The target is a Tat pathway signal sequence domain protein from a Rhodobiaceae bacterium, possibly just one domain of it: MTRAYAFSQRLLRSCCVWLALAGVQNSASAGERQLAIELNAAQAVETGCRVSFLIRNAMESEIGAAVFEVAVIGKDGRVSALIRLDFGRLPKNKSRVRQFDLAGKGCGDVGRILLNDVAECSGDGLTPDVCLDALAVSARGDIAFDL

The starting binder is a nanobody: EVQLLESGGGLVQAGDSLRLSCAASGRTVSINFVGWFRQAPGKEREFVAAINWSGGSTYYADSVKGRFTISRDNAKNTVYLQMNSLKPEDTAIYYCAASSYLTLGGPPPEKRYDYWGQGTQVTVSS

Modelled complex:
């Protein structure tokens, strides 16, 4: 009687540990194609508004050249600029921070940044339309960043 | 579209000054940088100077720093290149170019200038 209980307790503990590790590994295999861009910060500088983007390429390929057209929209609702932001090369499964200085009197007049189009998105199986469909955008502050 | 019209080129003596103008028209909301490039006979086109369209930050090639000044008149949508202490080595076709790009850490590289003027000849005789 005592041998059977001790044997089952050892097996259950080992099973639970192995199942938990296997479960974690299997969850990582459910990846989706995604190109995530977060407007992470905006800081007034002498030359205007310094915006910081955090970008992660979770697509299936490296992006050799990534260029996004944005519209800068004032708090008055007017488009003040159309800008091609050159993010450069985006390695597969890597996050990067990219900073750009937008024109203006600090950040106070910037209401919204619209991701208007994908101008370039080069790589195996990549086109501007494929990258546009995979975009996920977000913001951390008072300036809206959307599609 | 954006159109660029250069003026002010000509023949001058070494040590003279010359002012180039670049008037921009059309969809100016797409202009984020304006630059001057030059191409001497038998040489590749090279960067001279650039200015951020709205912020006024300026950039210069080492060969012209302290002699050339880029500036902007917002009311006229015009960029100027004031060229002082001209040398025979400054002889070239000068091109105005505009970029819709912002790039990392300075003016866009030459390949990112979307709009180009037709150029104006500057000749500096010794």
């Amino acid at each position: 009687m005592t041998r059977a209980y001790a044997f089952s307790q050892r097996l259950l503990r080992s099973c639970c540990v192995w199942l938990a590790l296997a479960g974690v590994q299997n969850s990582a295999s459910a990846g989706e194609r995604q190109l995530a861009i977060e407007l992470n910060a905006a800081q007034a500088v002498e030359t205007g508004c310094r915006v910081s983007f955090l970008i992660r390429n979770a697509m299936e390929s490296e992006i050799g050249a990534a260029v996004f057209e944005v519209a800068v929209i004032g708090k008055d609702g007017r488009v003040s600029a159309l800008i091609r932001l050159d993010f450069g090369r985006l390695p597969k499964n890597k996050s990067r921070v990219r900073q750009f200085d937008l024109a203006g009197k600090g950040c106070g007049d910037v209401g919204r940044i619209l991701l208007n189009d994908v101008a370039e998105c080069s790589g195996d199986g990549l086109t501007p339309d494929v990258c546009l469909d995979a975009l996920a955008v977000s913001a951390r502050g008072d300036i809206a960043f959307d599609l | 579209e954006v159109q660029l019209l250069e003026s002010g080129g000509g023949l001058v003596q070494a040590g003279d000054s010359l002012r180039l103008s670049c008037a921009a028209s059309g969809r100016t909301v797409s202009i984020n940088f304006v630059g001057w490039f030059r191409q001497a006979p038998g040489k590749e086109r090279e960067f001279v100077a650039a200015i951020n369209w709205s912020g006024g930050s300026t950039y210069y090639a080492d060969s012209v720093k302290g002699r050339f000044t880029i500036s902007r008149d917002n009311a006229k949508n015009t960029v100027y290149l004031q060229m002082n202490s001209l040398k025979p080595e400054d002889t070239a076709i000068y091109y105005c170019a505009a970029s819709s790009y912002l790039t990392l850490g300075g003016p866009p590289p030459e390949k990112r200038y979307d709009y180009w003027g037709q150029g104006t000849q500057v000749t500096v005789s010794s």

The site centres on the target's strand from Ser80 to Asp86 and the stretch from Gln99 to Gly104, mixing hydrophobic and charged side chains with accessible backbone. Numbering is sequential along each chain, not an antibody scheme. Every structure and outcome here is computed, not measured. Each variant mutates the running best, at first the starting nanobody; mutated residues are always the binder's, and the partners they touch are the target's.

What does Asp114Asn do to a CDR3 residue that forms a salt bridge with the target's Arg84? It underperforms in silico. Asn114 only grazes Arg84, and although the binder's Tyr101 gains a hydrogen bond to that arginine, this probably cannot replace the charge pairing.

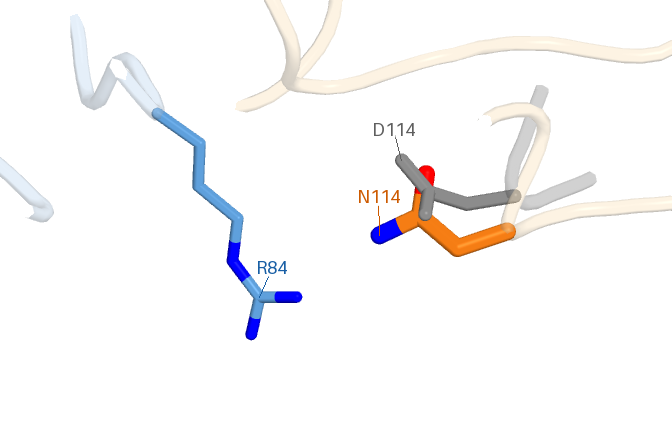
Asp114Asn beside Arg84, with the old side chain gray, the new one orange and target residues blue. Here and below, any dashes link polar atoms that lie close in one sampled model; only those that persist from model to model count as bonds in the text.

How do Ser54Tyr, Tyr101Trp, Leu104Tyr and Arg112Leu fare together? Ser54 rests on the target's Ala103, Tyr101 touches Val67, Arg84 and Glu120, Leu104 lies against Arg98 and Phe100, and Arg112 pairs with Asp86 and Glu120. The variant comes out far behind in the prediction, with no reliable placement. Added bulk or lost salt bridges could be responsible.

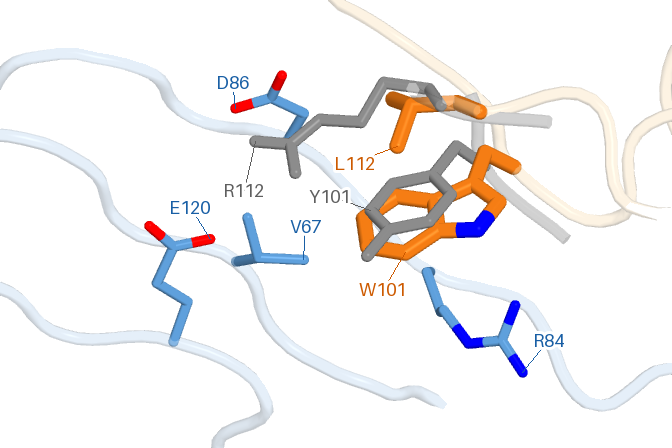
Tyr101Trp and Arg112Leu with the target's Val67, Arg84, Asp86 and Glu120.

What about Val29Phe in CDR1, where valine shares a backbone hydrogen bond with the target's Leu82? This is expected to be a weaker binder. The ring leans on Leu82 but the bond disappears, suggesting that its bulk displaces the backbone.

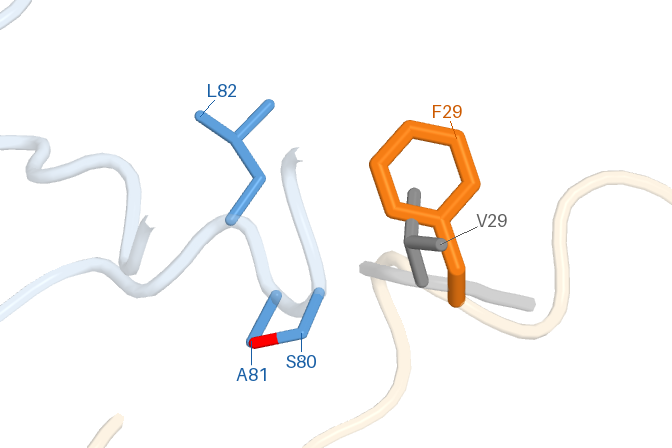
Val29Phe beside the target's Ser80, Ala81 and Leu82.

What follows from Asn32His, Ser54Leu, Leu102Met and Arg112Gln? Besides the contacts of Ser54 and Arg112, these involve Asn32, which bonds to the target's Leu82 backbone and touches Ile83, and Leu102, which lies against Ile83, Leu85 and Phe100 while pairing backbones with Arg84 and Asp86. The set is predicted to destabilize the complex severely. No trustworthy arrangement emerges, and no single mutation can be blamed.

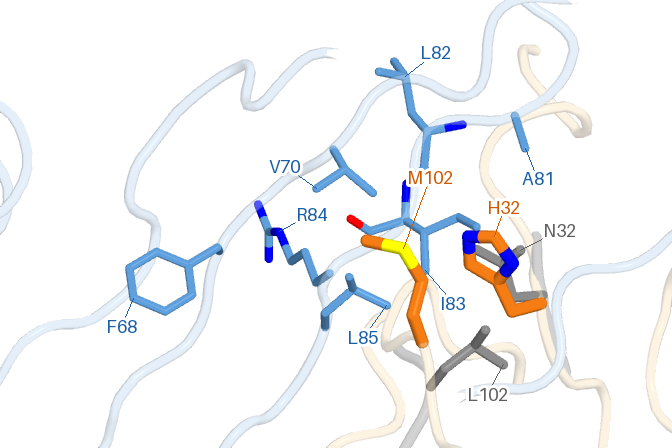
Leu102Met and Asn32His laid onto the earlier design's pose, near the target's Phe68, Val70 and Ala81 to Leu85.

What happens with Val29Leu and Leu104Asn, at the backbone bond to the target's Leu82 and the contact with its Arg98 and Phe100? The pair outperforms in silico and becomes the running best. Leu29 keeps the bond and also reaches Ser80, while Asn104 retains Arg98 and hydrogen-bonds to the Gln99 backbone. Either addition may explain the gain.

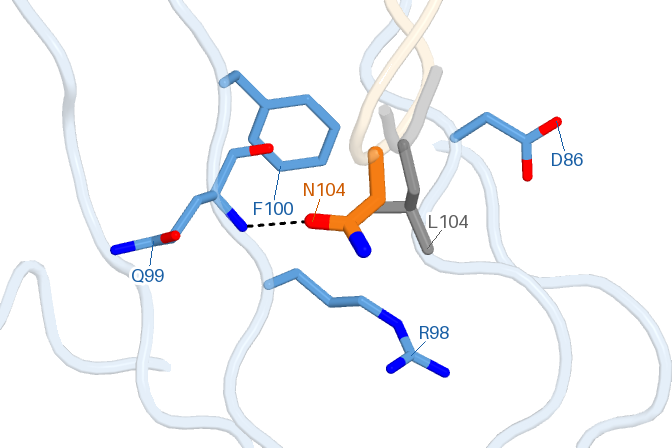
Leu104Asn with the target's Asp86, Arg98, Gln99 and Phe100.

How does Leu29Val with Leu102Ile compare, altering the residues that touch the target's Ser80 and Leu82 and its Ile83, Leu85 and Phe100? It falls far behind in the prediction and cannot be docked convincingly. Since the starting design accommodates Val29, suspicion falls on isoleucine branching close to the paired backbone, though that mutation is not tested alone.

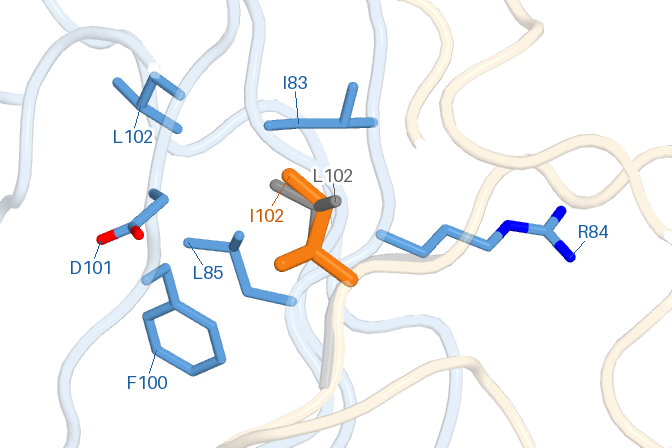
Leu102Ile facing the target's Ile83 to Leu85 and Phe100 to Leu102.

What is the effect of Ser30Asp, Asn32Leu, Gly55Gln and Ser100Leu? Ser30 brushes the target's Leu82, Asn32 bonds to Leu82's backbone, Gly55 skims Thr47 and Ala103, and Ser100 pairs backbones with Arg84. A much weaker binder is expected. Leu32 touches Ile83 and Gln55 meets Thr47, but binder positions 29, 32 and 100 all lose their hydrogen bonds, which probably loosens the hold on the strand.

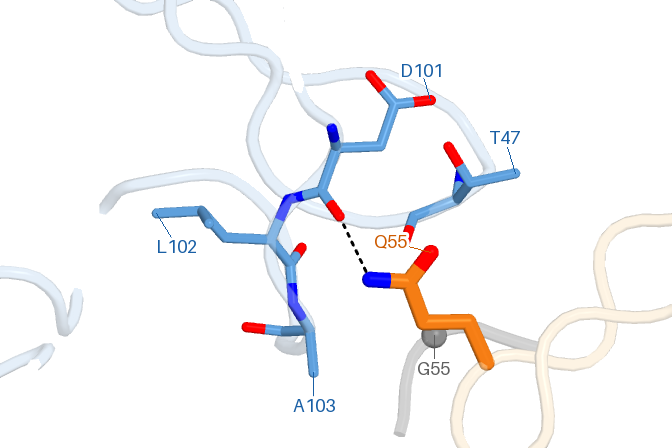
Gly55Gln near the target's Thr47, Asp101, Leu102 and Ala103.

And Asn32Phe alone, replacing the amide that bonds to the target's Leu82 backbone beside Ile83? It underperforms in silico. Phe32 covers both residues but cannot make that bond, and the binder's Leu29 and Ser100 lose their backbone pairing too. The ring seems to wedge the chains apart.

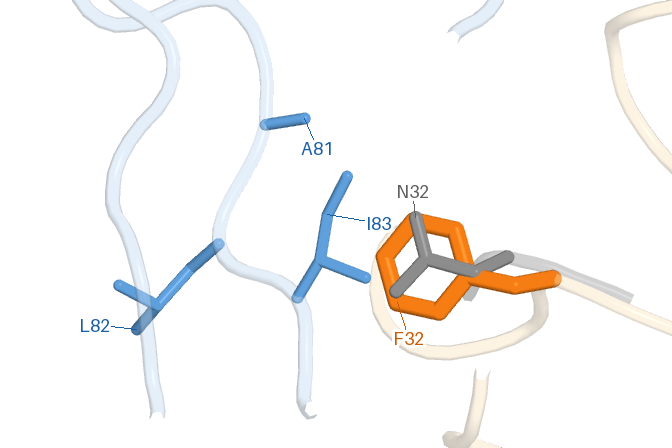
Asn32Phe against the target's Ala81, Leu82 and Ile83.

What does Leu102Gly do, removing the side chain that meets the target's Ile83, Leu85 and Phe100? It is predicted to stabilize the complex and is carried forward. Gly102 keeps the backbone bond to Arg84, though not to Asp86. The binder's Thr103 now pairs backbones with the target's Asp101, Tyr101 moves from Val67 to Asp86, and Asn104 settles against Gln99, while Asn32 and Ser54 loosen their contacts. Glycine apparently lets CDR3 bridge both target strands.

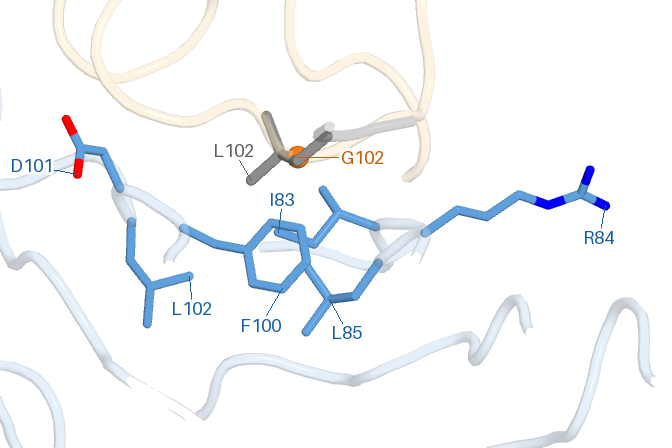
Leu102Gly with the target's Ile83 to Leu85 and Phe100 to Leu102.

How do Leu29Asp, Ser30Asp, Asn52Ser and Ser100Arg perform? Leu29 holds the target's Ser80 and Leu82, Ser30 and Asn52 lightly touch Leu82 and Ala103 respectively, and Ser100 pairs with the Arg84 backbone. They come out far behind in the prediction. Asp29 loses leucine's packing and backbone bond, and Arg100 keeps its bond but brings a positive charge beside Arg84. Both effects plausibly contribute.

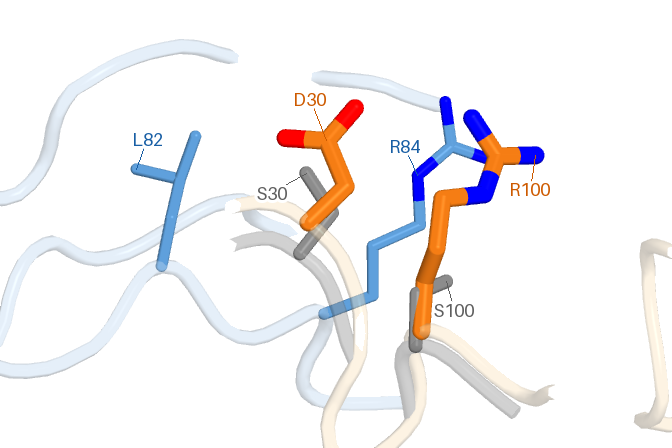
Ser100Arg and Ser30Asp near the target's Leu82 and Arg84.

What about Gly102Ala, adding a methyl where the backbone bonds to the target's Arg84? The expectation is a weaker binder. The pose shifts: Ala102 touches Phe100 and bonds to Asp86 as well, much as leucine does, while the binder's Thr103 loses Asp101. Even a small side chain seems to restore the earlier loop arrangement.

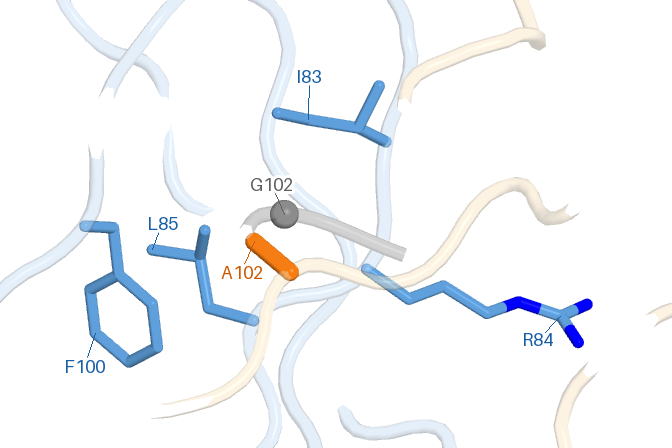
Gly102Ala with the target's Ile83, Arg84, Leu85 and Phe100.

What comes of Gly102Arg with Gly105Ser, at two glycines whose backbones bond to the target's Arg84 and Asp101 respectively? The pair is predicted to destabilize the complex greatly, leaving the binder's position uncertain. Crowding at 102 would fit the alanine result, but Ser105 may also contribute.

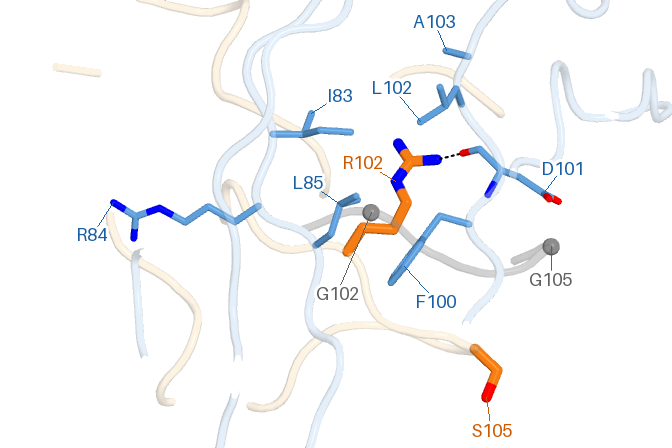
Gly102Arg and Gly105Ser near the target's Ile83 to Leu85 and Phe100 to Ala103.

How does the combination of Asn32Asp, Phe33Leu, Ser54Asn and Asn104Leu fare? Asn32 rests on the target's Ile83, Phe33 has no lasting contact, Ser54 grazes Ala103, and Asn104 lies against Gln99. It comes out ahead in the prediction and takes over as the running best. Asn54 bonds to the backbones of the target's Ser80 and Gly104, Leu104 meets Arg50 and Gln99, and the binder's Asn52 closes on Ala103. Asp32 and Leu33 make little or no contact, so the new CDR2 bonds and the leucine packing are plausible causes, though neither is isolated.

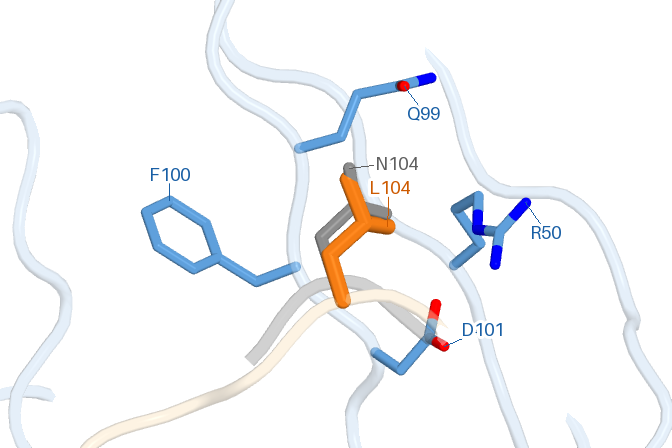
Asn104Leu with the target's Arg50, Gln99, Phe100 and Asp101.

What does Arg112Lys do at the salt bridge to the target's Asp86? The prediction is essentially unchanged, and arginine stays. Lysine keeps the bridge with less packing, suggesting that charge matters more than shape here.

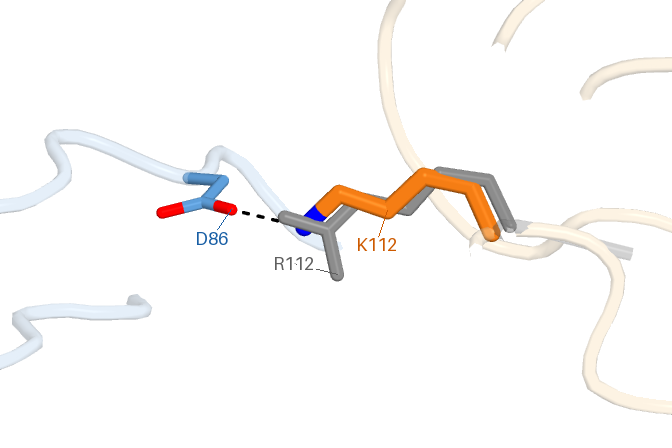
Arg112Lys beside the target's Asp86.

And Ser100Gln with Arg112Leu, at the backbone bond to the target's Arg84 and that same bridge? This variant underperforms badly in silico. The binder adopts a different pose, with Gln100 off the target and Leu112 against Arg84. Losing both anchors probably accounts for it.

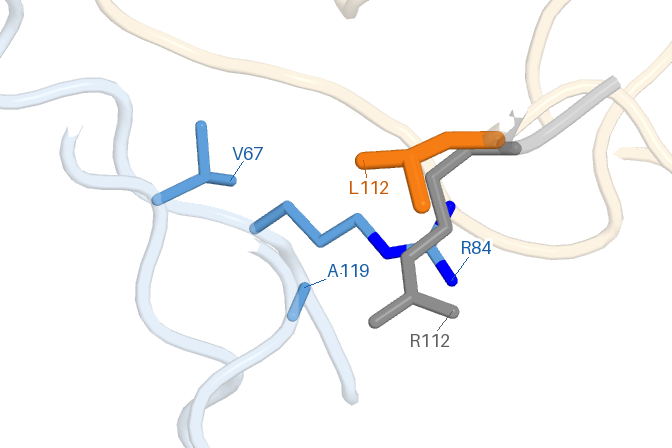
Arg112Leu near the target's Val67, Arg84 and Ala119, with the old binder laid onto the new pose.

What follows from Gly55Leu, Tyr59Glu, Ser100Asp and Tyr101Thr? Gly55 and Tyr59 skim the target's Gly104 and Thr47 respectively, Ser100 bonds to Arg84, and Tyr101 lies across Arg84 and Asp86. A far weaker binder is expected, with no dependable pose. Loss of the ring is one candidate, but there are no contacts to settle the cause.

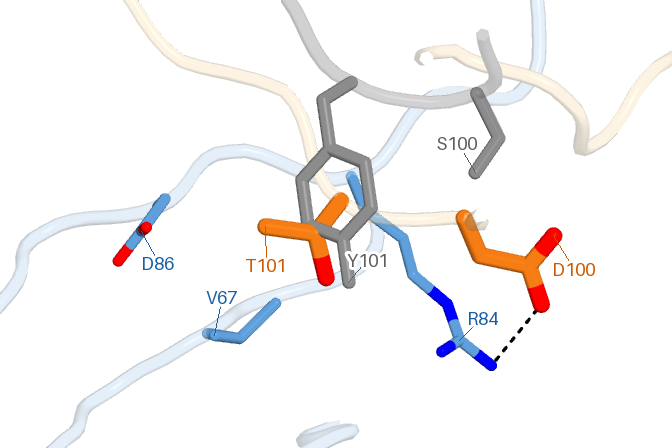
Tyr101Thr and Ser100Asp with the target's Val67, Arg84 and Asp86.

What about Tyr101Phe, which takes the hydroxyl off the ring lying across the target's Arg84 and Asp86? It comes out level in the prediction and is not kept. Phenylalanine makes the same contacts, so the ring appears sufficient.

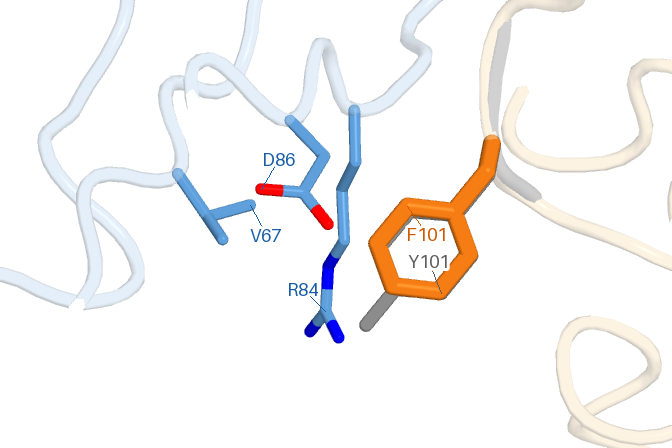
Tyr101Phe with the target's Val67, Arg84 and Asp86.

How do Ile31Val and Thr103His compare, where isoleucine brushes the target's Ile83 and threonine pairs backbones with its Asp101? They perform about the same in silico, and the running best stands. Both contacts persist, and the binder's Ser57 and Tyr59 pick up Thr47 without evident benefit. A backbone bond can plausibly tolerate different side chains.

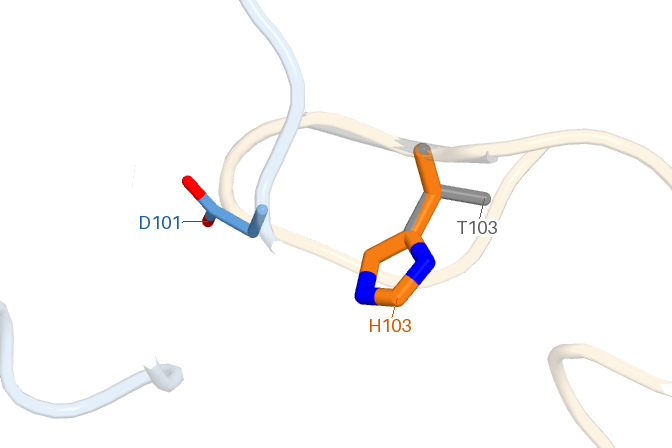
Thr103His beside the target's Asp101.

The best design overall carries Val29Leu, Asn32Asp, Phe33Leu, Ser54Asn and Leu102Gly, with position 104 back at leucine. It has a confidently modelled interface and is expected to be a much stronger binder than the start: EVQLLESGGGLVQAGDSLRLSCAASGRTLSIDLVGWFRQAPGKEREFVAAINWNGGSTYYADSVKGRFTISRDNAKNTVYLQMNSLKPEDTAIYYCAASSYGTLGGPPPEKRYDYWGQGTQVTVSS

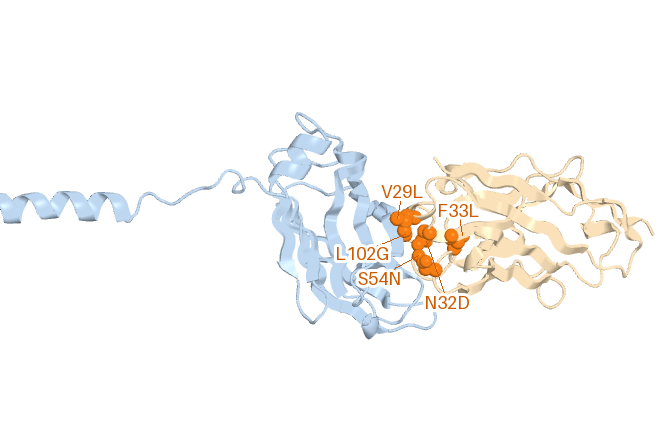
The final complex, target pale blue and binder pale orange, with side chains that differ from the start as orange spheres.

Against this target, the predictions favor backbone pairing: binder position 29 with the target's Leu82, positions 100 and 102 with Arg84, and 103 and 105 with Asp101. They prefer glycine at 102, and the best design keeps serine at 100 and glycine at 105. In the binder, Leu29 packs against the target's Val79 and Ser80, Asn54 bonds to its Ser80 and Gly104, and Leu104 covers its Arg50 and Gln99, although each was introduced alongside other mutations.

The predictions also favor tyrosine or phenylalanine at binder position 101 and complementary charges: arginine or lysine at 112 for the target's Asp86, and aspartate at 114, which pairs with Arg84 in the starting design. The binder's Arg27 adds a salt bridge to the target's Glu69, untested by mutation. The modelled results argue against phenylalanine at 29 or 32, a side chain at 102 and, less certainly, replacing Ser100 or removing the charge at 112.